# Editing an antibody against a DUF427 domain-containing protein

Target sequence: MKASWNGVVVAESDDTVLVEGNHYFPESALKREYFTFSNHKTMCPWKGQATYLSLLINGELNADAAWTYVDPKPEAEQIRGRVAFWKGVKVTE

Starting antibody Fv, numbered sequentially along each chain: VH: QVQLVQSGAEVKKPGASVKVSCKAFGYTFTDYDIHWVRQAPGQGLEWVGWIYPGNGDTNYAQKFQGRVTMTRDTSISTAYMELSRLRSDDTAVYYCARTKEGFASIDIWGQGTMVTVSS VL: DIQMTQSPSSVSASVGDRVTIACRASESIYNDLNWYQQRPGKAPQLLIYAALLLESGVPSRFSGSGSGTDFTLTINSLQPEDFATYYCQQQDWYTSTFGGGTKLEIK

Folding the sequences together gives this model.
Amino acid sequence: MKASWNGVVVAESDDTVLVEGNHYFPESALKREYFTFSNHKTMCPWKGQATYLSLLINGELNADAAWTYVDPKPEAEQIRGRVAFWKGVKVTE
Amino acid sequence: QVQLVQSGAEVKKPGASVKVSCKAFGYTFTDYDIHWVRQAPGQGLEWVGWIYPGNGDTNYAQKFQGRVTMTRDTSISTAYMELSRLRSDDTAVYYCARTKEGFASIDIWGQGTMVTVSS
Amino acid sequence: DIQMTQSPSSVSASVGDRVTIACRASESIYNDLNWYQQRPGKAPQLLIYAALLLESGVPSRFSGSGSGTDFTLTINSLQPEDFATYYCQQQDWYTSTFGGGTKLEIK
Repeated sequence: MKASWNGVVVAESDDTVLVEGNHYFPESALKREYFTFSNHKTMCPWKGQATYLSLLINGELNADAAWTYVDPKPEAEQIRGRVAFWKGVKVTE
Repeated sequence: QVQLVQSGAEVKKPGASVKVSCKAFGYTFTDYDIHWVRQAPGQGLEWVGWIYPGNGDTNYAQKFQGRVTMTRDTSISTAYMELSRLRSDDTAVYYCARTKEGFASIDIWGQGTMVTVSS
Repeated sequence: DIQMTQSPSSVSASVGDRVTIACRASESIYNDLNWYQQRPGKAPQLLIYAALLLESGVPSRFSGSGSGTDFTLTINSLQPEDFATYYCQQQDWYTSTFGGGTKLEIK
């Protein structure tokens, strides 16, 4: 699986987990130089609290384009620390 | 518009506690972390911790663990930092500050509260 | 905890000079680095975030560069209002660390 935005591959792995139609990449698969921390948070009733990353590529920002569950609820243990994408990030393979 | 207004200066004796308030204006208080940063006279900035007013979650710098408590009252859009067992080296200006939307960076600072600890 | 080392601790310069200030992290922090300006008796103000992005209202003579462990703040043509103390800061979701500061003084 590859995640791409603005013509750039930002994550690549053959070890993704599919939950609710979202591919969750291992944290190690991120090209971390394209990401910056966001203070945005959301709550999922069964997964727990999500924290967000923004994409910053060649001076262009995609705010809150990725999320992760660093300390998920028990039902979501399989995606602990993995990263999923939205907001126009293309996930292909 | 967006601003943080802090309580006034405090003078305390060693061993006492101090509670500094930080009232938020012009934005949705529960949506942004509030950080606390202090600056001893003539010294640099030192991070104390943060509170997320949306749910009350906190994280403290290890140096302050066990002596600092951060709380909030969402009905009056106010965050608090309480520092206990004060020592003379806790003398500093204490700032509250809000994070920037879409980033973890601090962009809005309160005016600061001088806390003096002396016998 | 990540340690942030600023250099120099102070610098003297004249109006119109170009000044650079360095900040080094003890481990890679990628682009998670902010720069602040603090004038005497005032709260700090954000200048640069995400290593290189200029905060709204900050003059274009300020620029940030670097990634990973080594970062630089550059002021290309000093103005009288730029004489202040400058801090770098590492920040992630959970913790934050400031550098020791660099005092920029008029020569």

All structures and binding outcomes here are computed, not measured.

## Heavy D57→I + light Y30→R

Problem: What would you anticipate for binding?

Solution: A predicted decline from the starting design, our first template. Light R30 forms a salt bridge with target E27, but light D32 loses its own with target R32, perhaps because the arginines repel. Heavy 57 only grazes target Q49 either way.

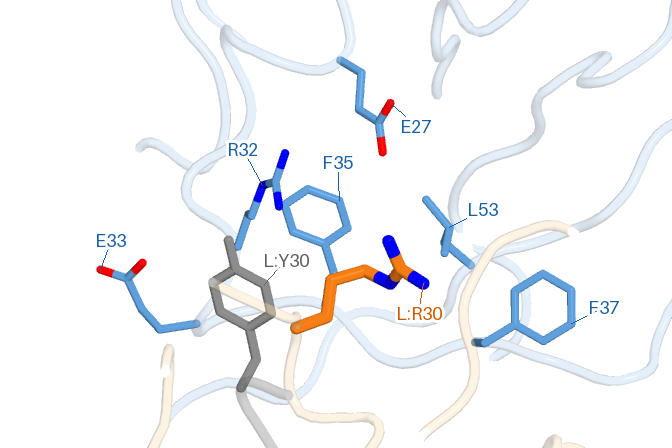
Light Y30→R (old side chain gray, new orange) near target E27, R32 and F35 (blue). Here and below, any dashes link polar atoms that lie close in one sampled model; some don't hold up in repeat predictions, and the text doesn't count them.

## Heavy Y32→D + light D92→A

Problem: Keep or toss?

Solution: Toss; predicted binding worsens. Heavy D32 gains a hydrogen bond to target N39, but the shorter light A92 nearly loses target F37, and light W93 stops bonding to target S38.

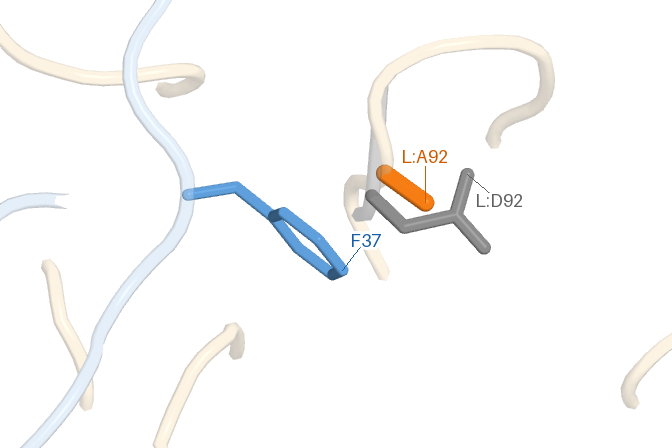
Light D92→A beside target F37.

## Heavy T99→E + light D32→N + light Q91→S

Problem: Is this mutant expected to bind more tightly or more loosely?

Solution: More tightly, so it becomes the template. Neutral light N32 trades the salt bridge with target R32 for a hydrogen bond to target F37's backbone. Heavy E99 still bonds to target N39, which gains bonds from the neighboring heavy backbone. Light S91 makes no lasting contact. No edit can be credited alone.

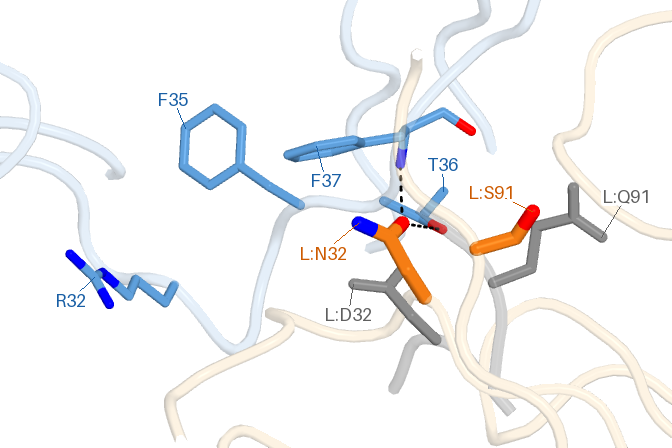
Light D32→N + Q91→S near target R32, T36 and F37.

## Heavy G102→N + light N31→H + light N32→D

Problem: Say whether these edits raise predicted binding.

Solution: They lower it sharply. Light H31 reaches target L56 but loses asparagine's hydrogen bonds to target F35 and T36. Light D32 restores the salt bridge to target R32, and heavy N102 adds contacts with target S38 and D64, apparently without compensating.

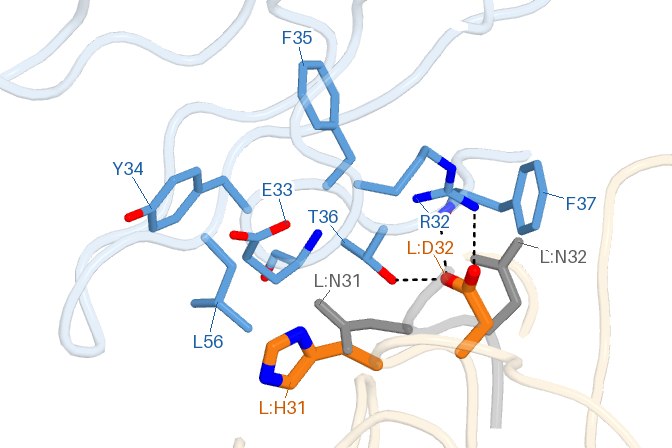
Light N31→H + N32→D near target R32, F35 and L56.

## Light N31→H + N32→D

Problem: Does this pair bind more tightly than the template?

Solution: No; predicted binding is weaker. Light 31 loses the same bonds, and light Y30 lets go of target E27, F35 and F37. The milder decline suggests that heavy G102→N did additional harm.

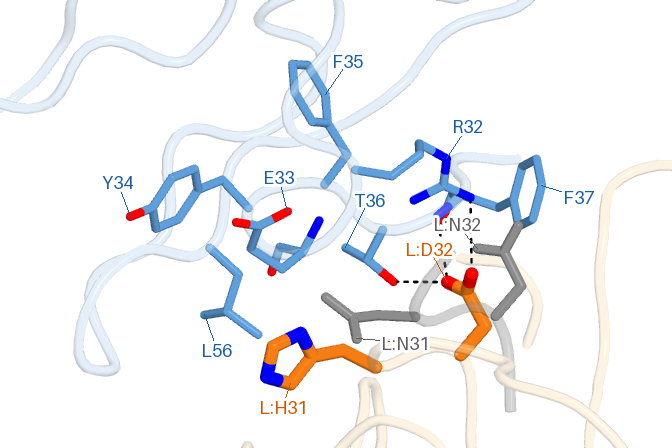
Light N31→H + N32→D near target E33, T36 and F37.

## Heavy D107→A + light N32→V

Problem: What outcome would you expect?

Solution: A large predicted improvement, and a new template. Light V32 replaces hydrogen bonding with nonpolar packing against target T36 and F37, while heavy D33 and Y52 regain target K41. Heavy 107 has no stable target contact, so any contribution is probably indirect.

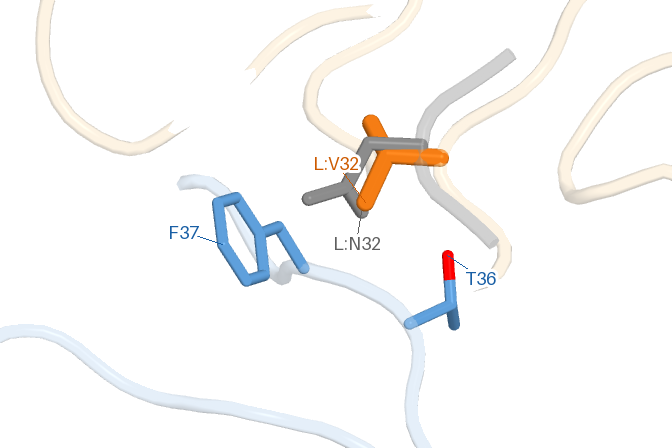
Light N32→V beside target T36 and F37.

## Light Y30→L + W93→A

Problem: Keep or toss, binding-wise?

Solution: Toss; modelled binding falls steeply. Light W93 spans target F37, L53, T68 and V70, whereas alanine reaches only F37, probably leaving a nonpolar patch uncovered. Both edits also remove hydrogen bonds to target E27.

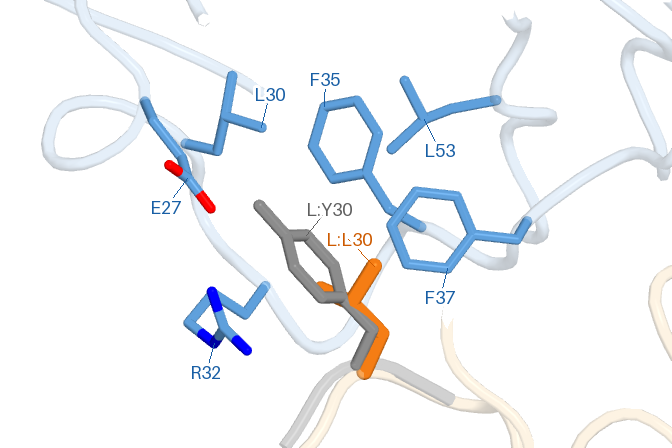
Light Y30→L near target E27, R32, F35 and F37.

## Heavy Y52→F + light D92→E

Problem: Tighter or looser than the template?

Solution: Far looser, by prediction. Heavy Y52, which rests on target K41, loses its hydroxyl, and light 92 lengthens beside target F37. The mutant cannot be placed reliably, so contacts cannot explain the drop.

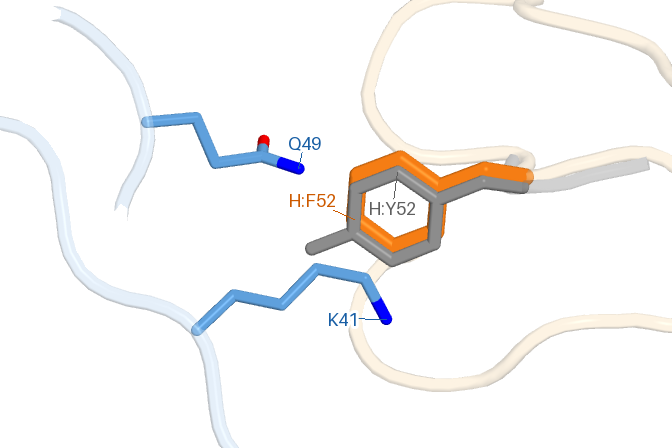
Heavy Y52→F, overlaid on the template's pose, near target K41 and Q49.

## Heavy S105→T + light V32→S

Problem: Say whether this pair raises predicted binding.

Solution: It does, and becomes the template. Light S32 keeps target F37 but releases T36. Its small size may let neighbors settle: light Y30 now reaches target L53, and light D92 meets target F37. Heavy 105 makes no lasting contact either way.

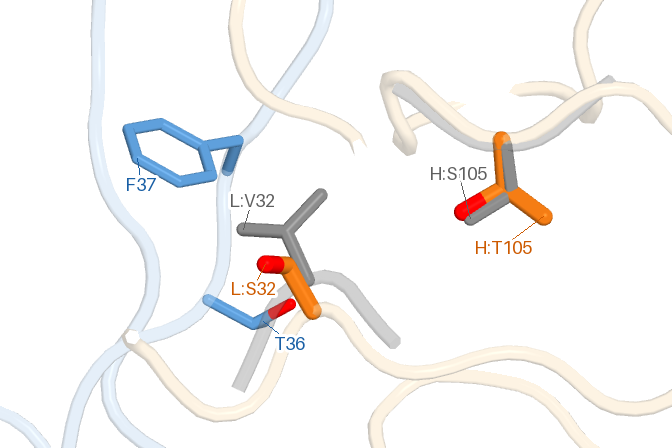
Light V32→S + heavy S105→T with target T36 and F37.

## Light S32→R + D92→M

Problem: Does this mutant bind more tightly?

Solution: No; computed binding is much weaker, with no trustworthy pose. Both original residues lie against target F37, where longer side chains may not fit.

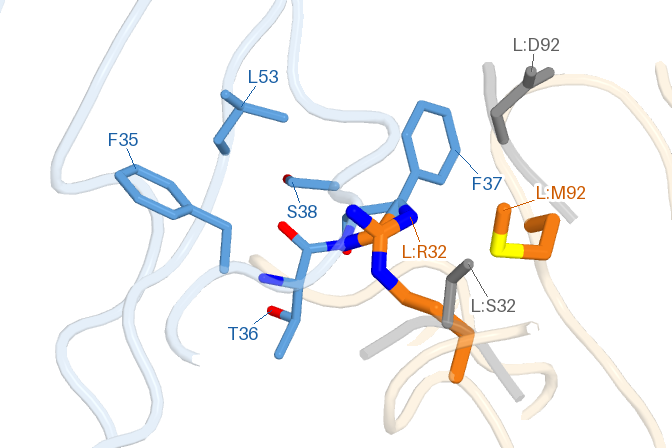
Light S32→R + D92→M near target T36 and F37.

## Light S28→G + L53→D

Problem: What would you anticipate here?

Solution: A large predicted decline, with the pose uncertain. Light L53 packs against target L56, a nonpolar partner likely to suit aspartate poorly. Glycine may loosen light 28's backbone, which bonds to target R32 in the template.

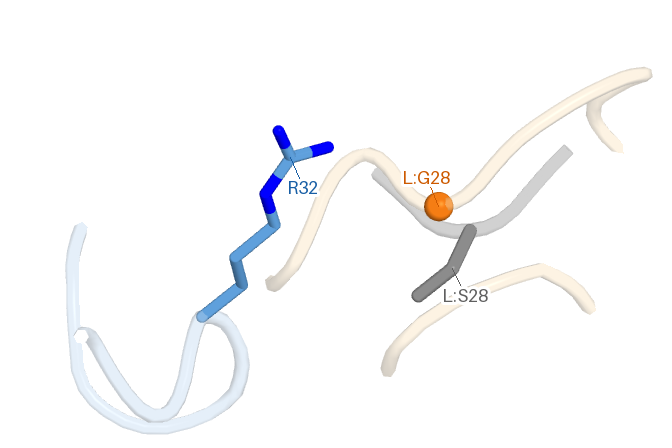
Light S28→G, overlaid on the template's pose, beside target R32.

## Heavy K100→V + light L52→G + light S91→D

Problem: Keep these or toss them?

Solution: Toss; predicted binding is far worse. Heavy 100 and 102 lose backbone bonds to target N39, as does heavy A104 to target F37, suggesting a displaced loop. Light 52 loses a marginal contact with target L56; light 91 still only brushes target F37.

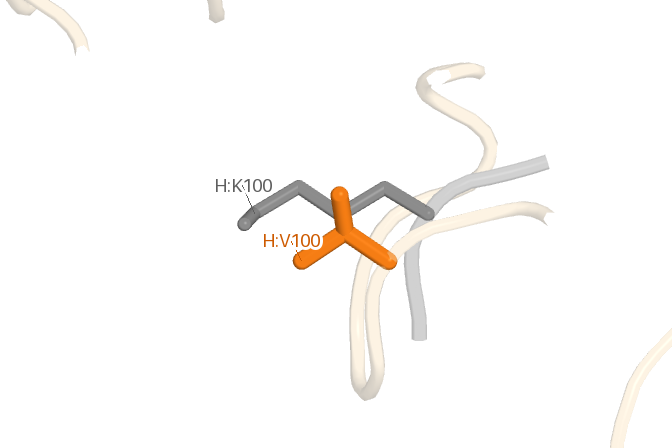
Heavy K100→V, with no target residue close enough to draw.

## Heavy G102→S + light N31→Y + light S32→T

Problem: Would you expect tighter or looser binding?

Solution: Much looser, as modelled. Light Y31 keeps its backbone bonds but abandons target E33 for L56. Heavy S102 adds a bond to target S38, and light T32 touches target T36. Losing the asparagine, or crowding, may outweigh those gains.

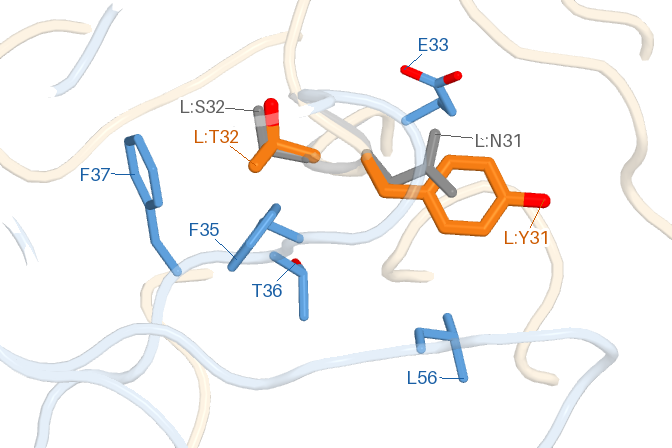
Light N31→Y + S32→T near target E33, T36 and L56.

## Light S32→N + D92→S

Problem: Say whether predicted binding rises.

Solution: It drops greatly. Light N32 adds hydrogen bonds to target T36 and F37, and light S92 still meets F37. However, light S28, Y30 and N31 each lose a contact, so asparagine may shift their loop.

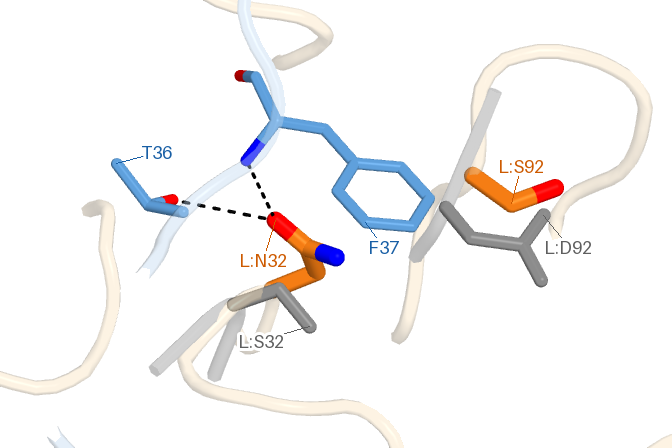
Light S32→N + D92→S beside target T36 and F37.

## Light S32→I + D92→L

Problem: Is binding tighter than the template's?

Solution: No; it is predicted to be far weaker, and no reliable pose emerges. Hydrophobic side chains can suit a ring like target F37, but these may be too bulky.

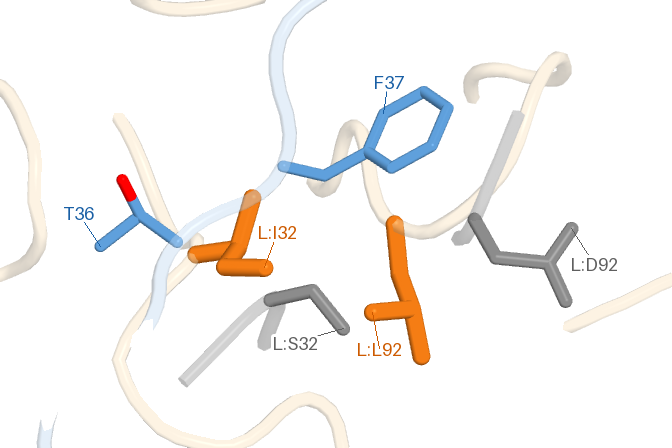
Light S32→I + D92→L beside target T36 and F37.

## Heavy A104→Y + light A50→K

Problem: What outcome do you anticipate?

Solution: A steep predicted decline, without a dependable pose. Heavy A104 sits against target F37 and light A50 against target T36, probably leaving little room for larger residues.

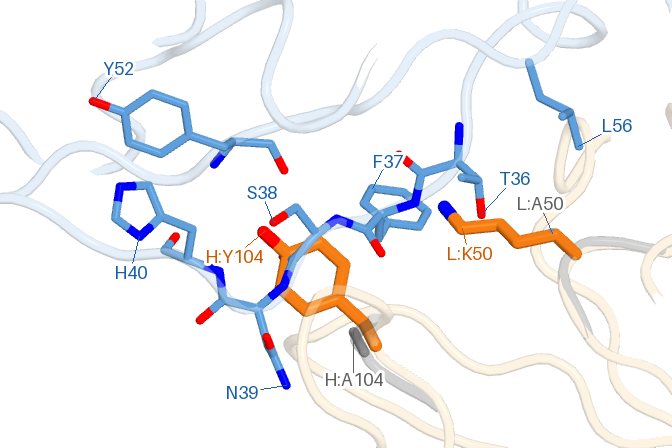
Heavy A104→Y + light A50→K, overlaid on the template's pose, near target T36 and F37.

## Light Y30→H + W93→Y

Problem: Keep or toss this pair?

Solution: Toss; computed binding worsens greatly. Light H30 loses target E27 and L53, while light Y93 loses target S38, Y52, L53 and T68. Smaller rings apparently cannot cover the same surface.

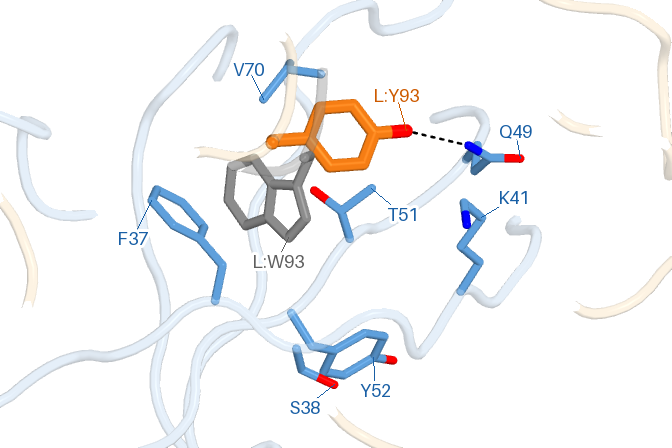
Light W93→Y near target F37, T51, Y52 and V70.

## Heavy G102→N + light S32→D + light S91→Q

Problem: Does this mutant bind more tightly or more loosely?

Solution: More loosely, by prediction. Light D32 forms a salt bridge with target R32, but light S28 loses its bond to that arginine and light Y30 releases target E27 and F35, possibly a poor trade. Contacts at heavy 102 and light 91 are unchanged.

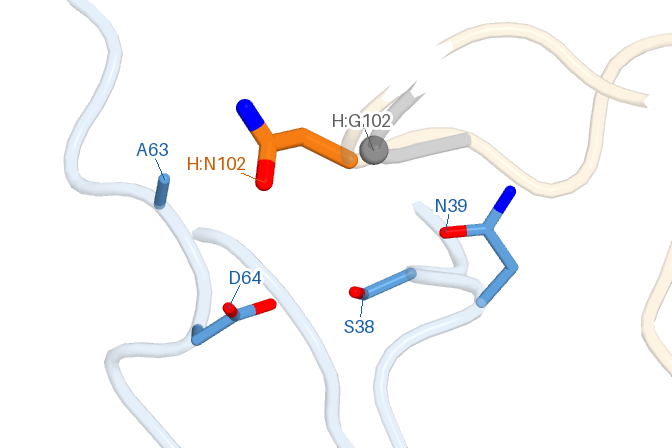
Heavy G102→N near target S38, N39 and D64.

## What this target wants

The best design carries heavy T99→E + S105→T + D107→A and light D32→S + Q91→S, and is predicted to bind far better than the start.

Final sequence: VH: QVQLVQSGAEVKKPGASVKVSCKAFGYTFTDYDIHWVRQAPGQGLEWVGWIYPGNGDTNYAQKFQGRVTMTRDTSISTAYMELSRLRSDDTAVYYCAREKEGFATIAIWGQGTMVTVSS VL: DIQMTQSPSSVSASVGDRVTIACRASESIYNSLNWYQQRPGKAPQLLIYAALLLESGVPSRFSGSGSGTDFTLTINSLQPEDFATYYCQQSDWYTSTFGGGTKLEIK

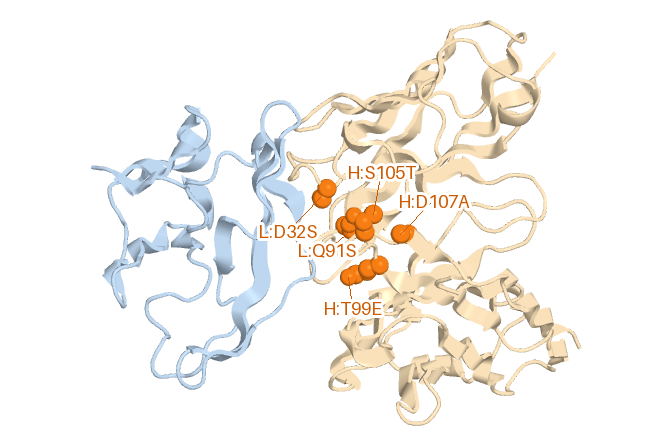
The final complex, with the target pale blue, the binder pale orange and changed side chains as orange spheres.

Because edits come in groups, individual preferences are inferences. The predictions favor surrounding target F37 with large aromatics, light Y30 and W93, and small residues, light S32 and heavy A104. They favor light N31 bonding along target E33 to T36, a small light A50 against target T36, and nonpolar light L53 against target L56. The heavy loop around G102 should keep its backbone bonds to target N39, with heavy D33 and Y52 holding target K41.

The predictions disfavor shrinking the light aromatics, placing bulk or charge at light 32, and enlarging heavy G102 or A104. Every mutant replacing light D92 also fares worse. An added salt bridge or hydrogen bond does not ensure better predicted binding when neighboring contacts are lost.